# Reading a Nanobody Interface, One Substitution at a Time

The target is a DUF4168 domain-containing protein from Bacteria, and the binder is a nanobody, a single antibody domain that grips with three loops: CDR1, CDR2 and CDR3.

Target sequence: MSRVTRRGFVALLGTATLCWAVPAFAGSYLDRAALMLQQAATDADFLRARLSDKELARVVHKMASARVDAASHMIVPKEVTQAHPHLLLVLENYERAAEFAKDGRAEKFLIYQQRAQEEERILKGVLKQLGWSLPPVR

Starting nanobody: EVKLVESGGGLVQPGGSLRLSCAASGSVSGIHFWGWYRQTPGKQRDLVADITDLGIIDYGDSVKGRFTISRDNTKNTVYLQMNSLKPEDTAVYYCYGETRLNKDYWGQGTQVTVSS

Here is the predicted structure of the unmutated complex.
Amino acid sequence: MSRVTRRGFVALLGTATLCWAVPAFAGSYLDRAALMLQQAATDADFLRARLSDKELARVVHKMASARVDAASHMIVPKEVTQAHPHLLLVLENYERAAEFAKDGRAEKFLIYQQRAQEEERILKGVLKQLGWSLPPVR
Amino acid sequence: EVKLVESGGGLVQPGGSLRLSCAASGSVSGIHFWGWYRQTPGKQRDLVADITDLGIIDYGDSVKGRFTISRDNTKNTVYLQMNSLKPEDTAVYYCYGETRLNKDYWGQGTQVTVSS
């Protein structure tokens, strides 16, 4: 019995992973997208009830910016390439909403929160057309 | 590519008026959110006014009641009517535009100087 079996299993388990590269596939992408979307929507709903709290808005805005940055650097599998611009647009609208809230501009917060929700419906429609759906996030 | 071109700046006496214009070129219908900002040397750009495609307007506190923002969607243009000008309104005024795809554009700036 040689070390080939251990290398063979590592190579098979990570054949697309030369240790520091993991092949992207639609399931992993969908998990990441679903998590980001739930977090963004939850943060915006929490802030909407507390729009006079500018310090809270500043914190939500920073988190929204981090999600946009993370999504901008995601590896996007070919199977979902058409969906990714819509994910970015959802997250960017949530970031813009929080920015307005940080600046005390409640009406524009509500407009951009609604735009983010509308774009999320479009994203889900694009994913469905591609044969995919977002997994539930609890 | 959208390009924003400002006009209408200049020198005016205190109490006077100016009207700034900013037109988007290159694309007929790209800008849904317009803004005007101003900057004095050594300071960050301050909001003067902005307007959404739904007509929702905000003004900076120091210009409320004196300045009026408006837009003409058929000309892809935003305006800033500045009345009752004060020396503290002296600044470089910048046009800002944002598309529905969250691309933003800035004009080159136009100088407004309020001096006796």

Both chains are numbered sequentially from their first residue, so the nanobody positions do not follow an antibody numbering scheme. Everything below, structures and outcomes alike, comes from a computational model and has not been tested in the laboratory.

## The site

The nanobody sits against helices of the target, plus one loop residue, R105. The surface is rich in positive charge: R96, R105, K108 and R115. Among these lie greasy patches at L89 and I111, the aromatic ring of Y112, and the acidic residues E92, E107 and E119.

The starting nanobody answers with acids. In CDR2, its D50 and D58 form salt bridges with the target's R105 and K108, and its D53 pairs with R115. In CDR3, E98 pairs with R96, while N102 hydrogen-bonds to E92. R100 is less comfortable, with its positive charge close to the target's R115. In CDR1, H32 hydrogen-bonds to Y112 and R115, and F33 rests against F100 and K108.

Each variant below is built on the current lead and compared with it.

## The CDR2 edge and the CDR3 tip

Problem: Can the two loops be improved together with I57T and D58E in CDR2 and N102F in CDR3?

Solution: This variant is expected to be a stronger binder, and it becomes the current lead. N102's hydrogen bond to E92 gives way to broad packing by F102 against L89, E92, N93, R96 and Y112. E58 keeps D58's salt bridges with R105 and K108, and T57 grazes K108 as I57 did. A large aromatic side chain plausibly suits this surface better than a small polar one, but the three substitutions are not separated.

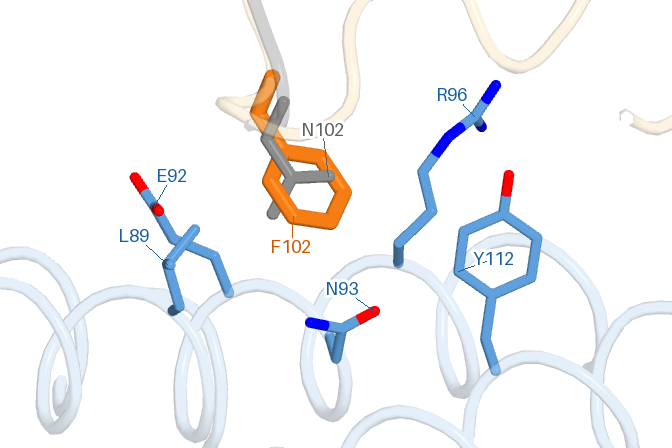
N102F, with the old side chain in gray, the new one in orange and the target's L89, E92, N93, R96 and Y112 in blue. Only one of the repeated predictions is pictured each time, with dashes for its possible hydrogen bonds; the text follows the consensus of the predictions, so the two can differ.

## The charged stretch of CDR3

Problem: R100 is a long, positively charged residue in CDR3. What if R100→F makes it aromatic and neutral?

Solution: The substitution is predicted to be severely damaging, so R100 stays. The contacts do not explain this: both side chains only graze L89, and H32 even gains a hydrogen bond to Y112. Loss of the positive charge is a possible cause, but only an inference.

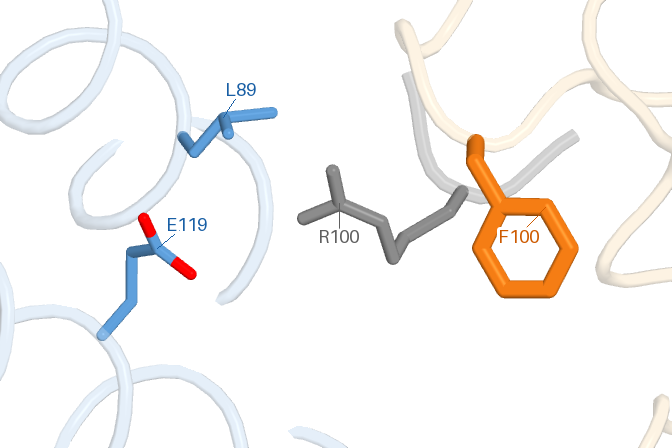
R100F beside the target's L89 and E119.

Problem: What if position 100 becomes a tyrosine instead, in a variant that combines R100→Y with E98→D in CDR3 and T57→I in CDR2?

Solution: This is expected to hurt badly, and the lead is unchanged. In the lead, E98 packs against R96 and forms a salt bridge with it. The model cannot place the variant reliably, so its new contacts cannot be read. Aspartate keeps the charge of glutamate but is shorter, which may weaken the reach to R96; the blame could equally lie with either of the other substitutions.

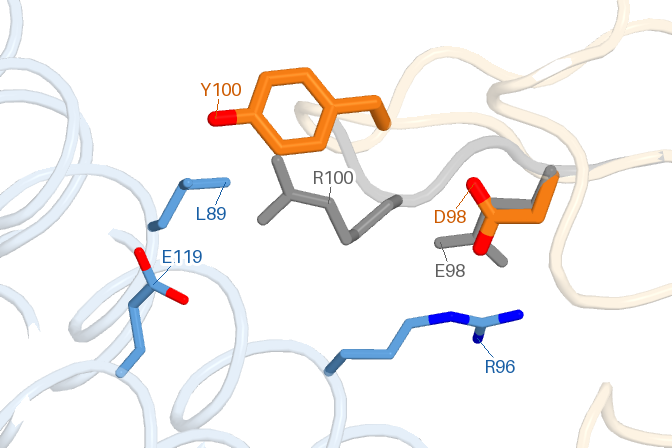
R100Y and E98D, laid onto the earlier design's pose, near L89, R96 and E119.

Problem: Next door is L101, a greasy CDR3 residue. Does L101→F, a single swap for a larger aromatic side chain, change anything?

Solution: The modelled interface improves, and F101 is carried forward. Both residues pack on L89, so the type of contact is the same. The likely gain is the greater greasy surface that phenylalanine offers to leucine, and since this is the only substitution, the credit belongs to it.

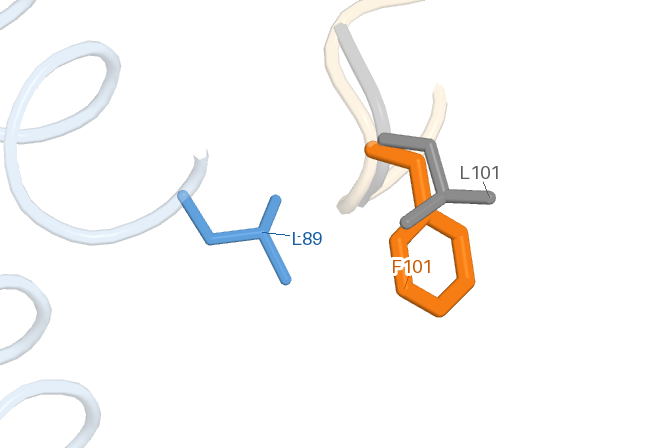
L101F against the target's L89.

## Where CDR1 meets CDR3

Problem: Two phenylalanines, one in CDR1 and one in CDR3, can both be trimmed. What do F33→V and F102→L do together?

Solution: The pair is expected to help, and the variant becomes the current lead. F33 gives up its packing on F100 and K108, and V33 merely brushes Y112 and R115. L102 still packs on L89, E92, N93 and R96, and its backbone now hydrogen-bonds to R96. E98 gains packing and a hydrogen bond with Y112, while D104 gains a salt bridge with R96. T52 loses its packing on K108. Smaller side chains may let the neighbouring acids settle closer, though this variant cannot say which of the two matters.

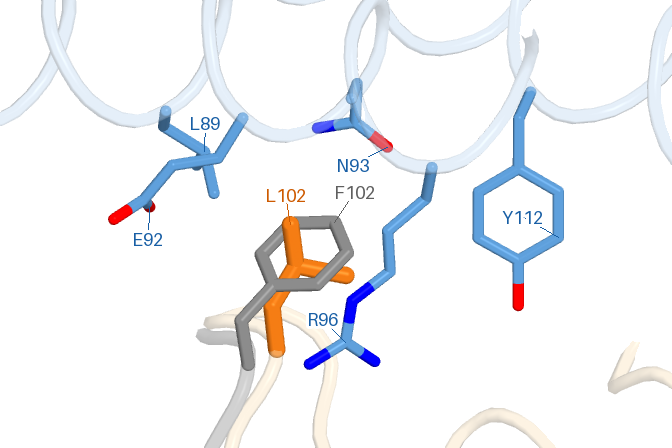
F102L near L89, E92, N93, R96 and Y112.

## The CDR3 center and D50

Problem: How does the lead respond to D50→E in CDR2 together with R100→S and F101→Y in CDR3?

Solution: This variant is predicted to be strongly damaging and is dropped. E50 keeps the salt bridges to R105 and K108, so the visible losses are in CDR3. R100 has been forming a salt bridge with E119, whereas S100 only grazes L89, and Y101 touches L89 more lightly than F101 did. Serine has no charge to offer E119, a plausible part of the cause, but the substitutions came together.

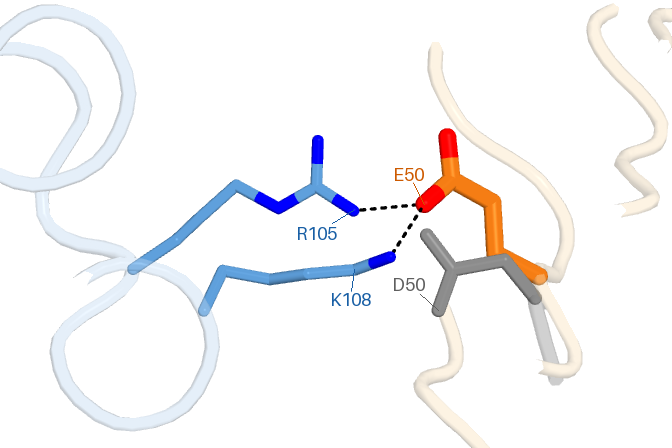
D50E facing the target's R105 and K108.

Problem: Position 102 has now held both phenylalanine and leucine. What does L102→F do on its own, with V33 left in place?

Solution: It is expected to hurt a great deal, so L102 stays. F102 adds packing on Y112 and H32 gains a hydrogen bond to R115, yet the backbone hydrogen bond from position 102 to R96 disappears, and E98 no longer packs on Y112. The bulkier ring probably crowds E98 away from that tyrosine. Here the effect belongs to position 102 alone.

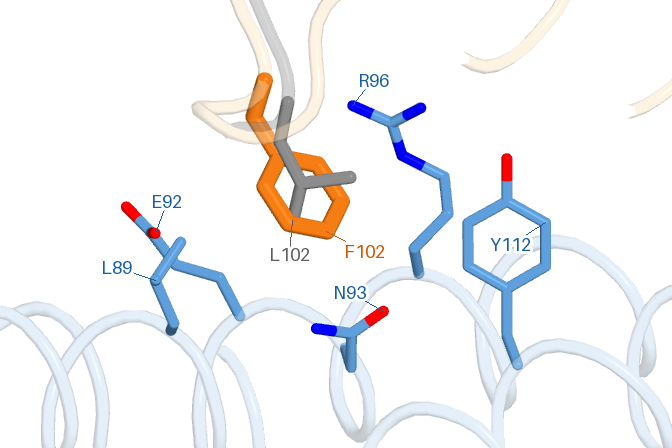
L102F among L89, E92, N93, R96 and Y112.

Problem: Could large aromatics serve in three places at once, through D50→Y in CDR2 and F101→W and D104→W in CDR3?

Solution: The modelled interface deteriorates sharply, and the lead holds. Two of the replaced residues are acids: D50 pairs with R105 and K108, and D104 with R96. Neither tyrosine nor tryptophan carries a negative charge to replace them, a likely reason for the loss. The model gives no dependable placement for the new side chains, and the share of each substitution is unknown.

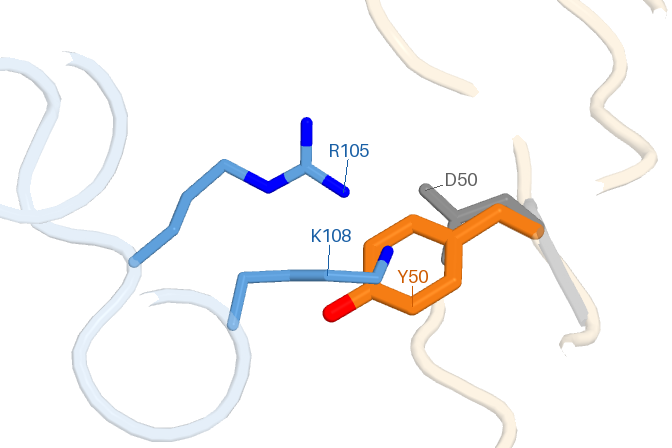
D50Y, laid onto the earlier design's pose, near R105 and K108.

## The greasy side of CDR2

Problem: I56 is a greasy residue in CDR2. Is there anything to gain from the larger ring of I56→F?

Solution: The substitution is predicted to be tolerated, with essentially no change, and the lead keeps I56. Isoleucine and phenylalanine both pack on I111, so one greasy side chain seems to stand in for the other.

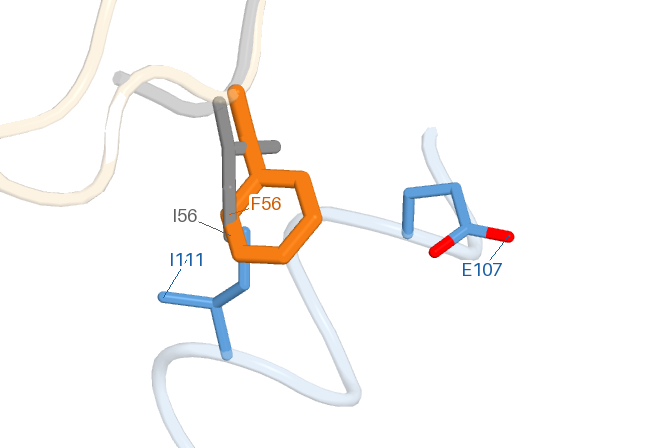
I56F near the target's E107 and I111.

Problem: What if the same position turns polar, with I56→H, while V33→I adds a little bulk in CDR1?

Solution: This variant is expected to be a weaker binder, and it is not kept. I33 packs on Y112, where V33 only brushed it, and H32 gains a hydrogen bond to R115. Against that, H56 loses the packing on I111 and just touches E107. Histidine is more polar than isoleucine, a poorer match for a greasy neighbor, although the two substitutions are not tested apart.

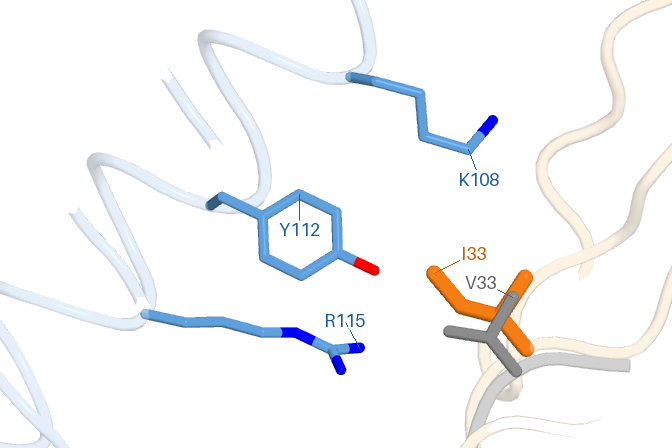
V33I beside K108, Y112 and R115.

Problem: T57 sits near the edge of CDR2. Does trimming it slightly, with T57→S, matter?

Solution: The change is expected to be neutral, and T57 remains. Threonine makes only a glancing contact with E107, and serine makes no lasting contact at all. With so little at stake, a small loss of bulk has little to disturb.

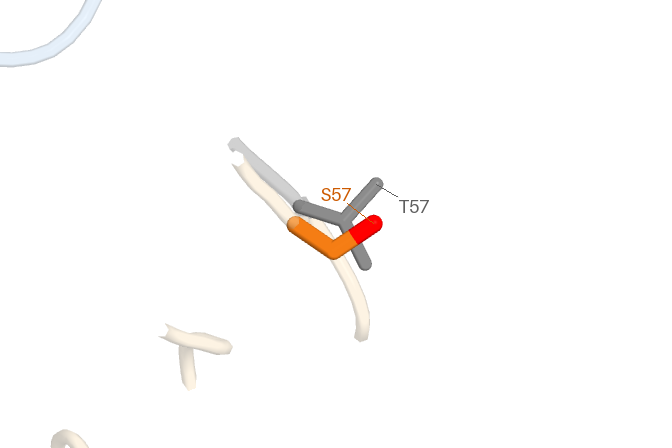
T57S, with no target residue close enough to be drawn.

## Across CDR2 and CDR3

Problem: What follows from a larger residue at T52→Y, a bare one at E58→G, and a polar one at Y96→N in CDR3?

Solution: The combination is predicted to be highly damaging, and the lead stands. Y52 does pack on K108 and I111, which T52 only grazed. But G58 has no side chain to replace E58's packing on R105 or its salt bridges with R105 and K108. D50 also loses its salt bridge with R105, L102 its backbone hydrogen bond to R96, and Y96 its light touch on R96. The missing charge at position 58 is a likely contributor, not a proven one.

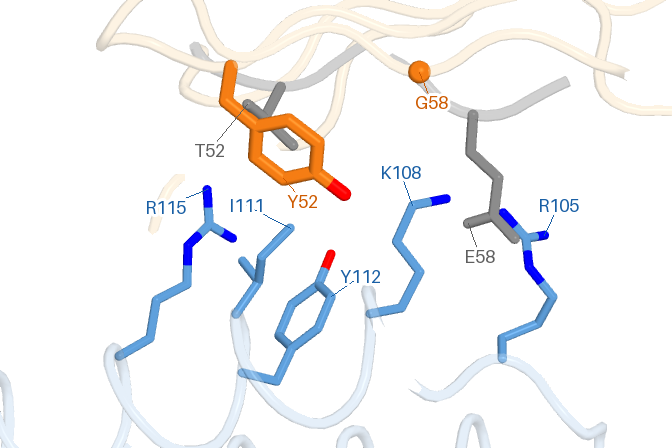
T52Y and E58G near R105, K108, I111, Y112 and R115.

Problem: R100→Y and L102→F put two aromatic rings into CDR3. How does the pair fare?

Solution: It is expected to hurt severely, and neither is adopted. R100's salt bridge with E119 cannot be kept by a neutral tyrosine, and L102→F was already damaging alone. The model does not settle on a reliable position for either new side chain, so the contacts add nothing firmer.

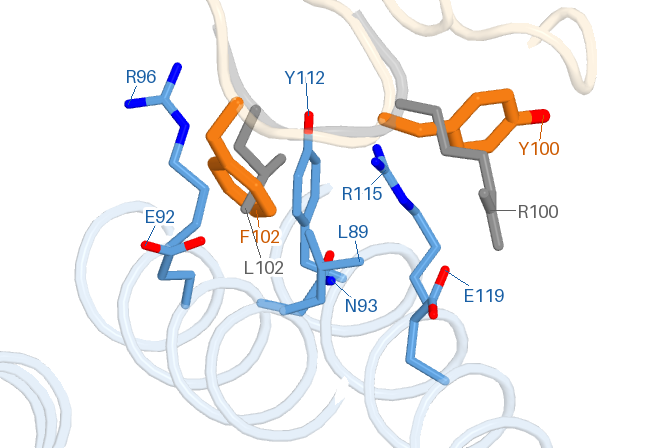
L102F and R100Y near L89, E92, N93, R96, Y112, R115 and E119.

Problem: Can CDR2 take T52→S and T57→P while CDR3 takes D104→P?

Solution: The variant is expected to be a weaker binder, so the lead is unchanged. P104 cannot replace D104's salt bridge with R96, because proline is uncharged. I56 also loses its packing on I111, E58 its packing on R105, and E98 its packing on Y112, while L102 gains contact with Y112. S52 and P57 still make only light contacts. The lost charge is a reasonable suspect among three.

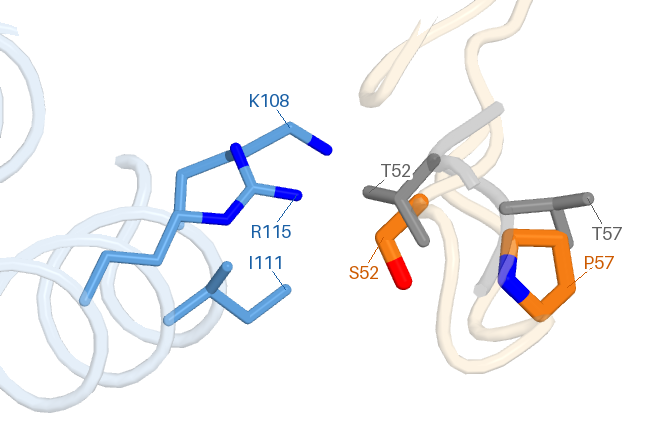
T52S and T57P near K108, I111 and R115.

Problem: T52→S returns, now beside V28→I in CDR1. Are two such modest changes harmless?

Solution: They are predicted to be strongly damaging together, and both are set aside. Position 28 makes no lasting contact before or after. S52 keeps a light touch on R115 but loses those on K108 and I111. Such small losses do not explain so large an effect.

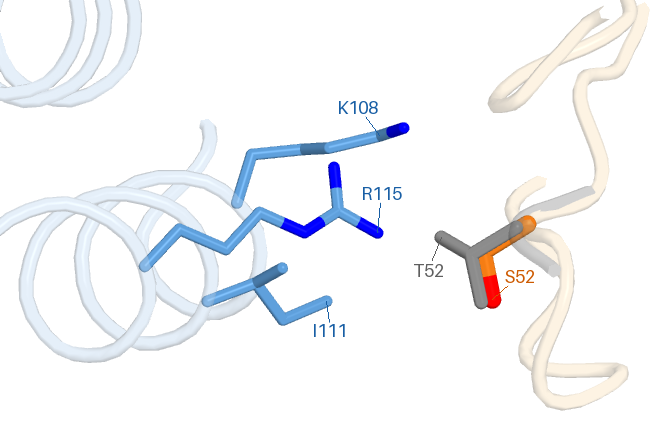
T52S near K108, I111 and R115.

Problem: Finally, what happens with D53→G in CDR2 and E98→Y and L102→M in CDR3?

Solution: The modelled interface deteriorates markedly, and the lead survives. Two acids are lost: D53 pairs with R115, and E98 pairs with R96 while also packing on and hydrogen-bonding to Y112. Neither glycine nor tyrosine can restore the negative charge, which probably matters beside these arginines. The new side chains have no trustworthy placement, and the three effects cannot be divided.

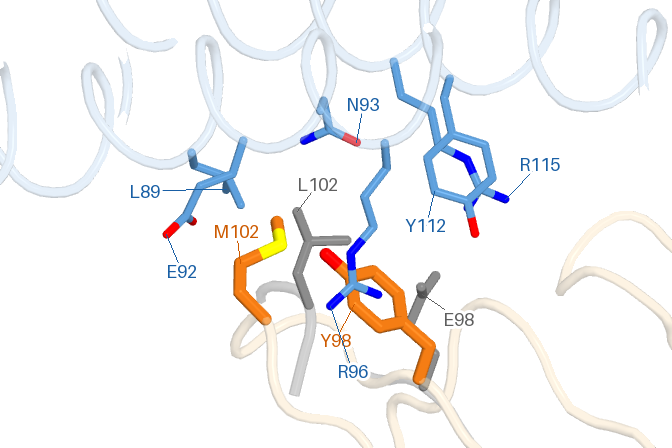
L102M and E98Y, laid onto the earlier design's pose, near L89, E92, N93, R96, Y112 and R115.

## The final design

The overall best is the lead that came from F33→V and F102→L. It differs from the start by F33V, I57T, D58E, L101F and N102L, and is expected to be a much stronger binder than the starting nanobody.

Final nanobody: EVKLVESGGGLVQPGGSLRLSCAASGSVSGIHVWGWYRQTPGKQRDLVADITDLGITEYGDSVKGRFTISRDNTKNTVYLQMNSLKPEDTAVYYCYGETRFLKDYWGQGTQVTVSS

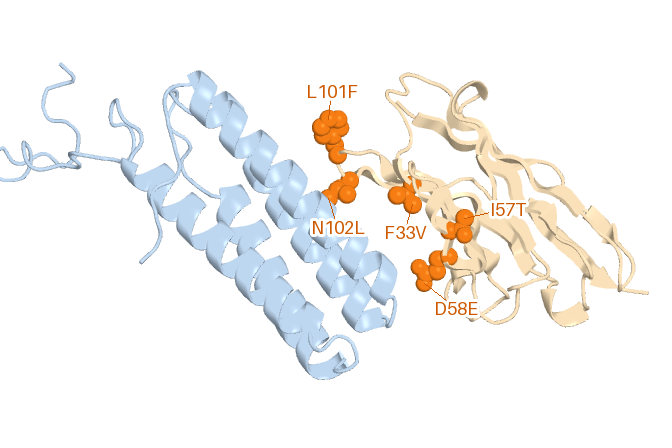
The whole final complex, target in pale blue and binder in pale orange, with the side chains that differ from the start as orange spheres.

## What this target wants from a binder

The predictions favor acids facing the target's positive patch. D50 and E58 serve R105 and K108, D53 serves R115, and E98 and D104 serve R96. Variants that remove these charges all fare worse, though always alongside other substitutions. Aspartate and glutamate both keep the salt bridges at positions 50 and 58; whether the shorter acid suits position 98 is unresolved.

R100 is best left as arginine. Phenylalanine is predicted to be damaging there on its own, and tyrosine and serine appear only in losing combinations. Its salt bridge with E119 in the final model offers a plausible reason.

Around L89, the predictions favor phenylalanine at position 101 and leucine at 102. Phenylalanine at 102 is damaging in the final setting, so more bulk is not always better. Position 56 calls for a greasy side chain against I111, with isoleucine and phenylalanine about equal and histidine doubtful. Position 57 tolerates threonine or serine. T52 is best left alone: its serine variants do poorly, for reasons the contacts do not show.

Above all, avoid giving up negative charge beside the arginines and lysine, or crowding the space E98 shares with Y112.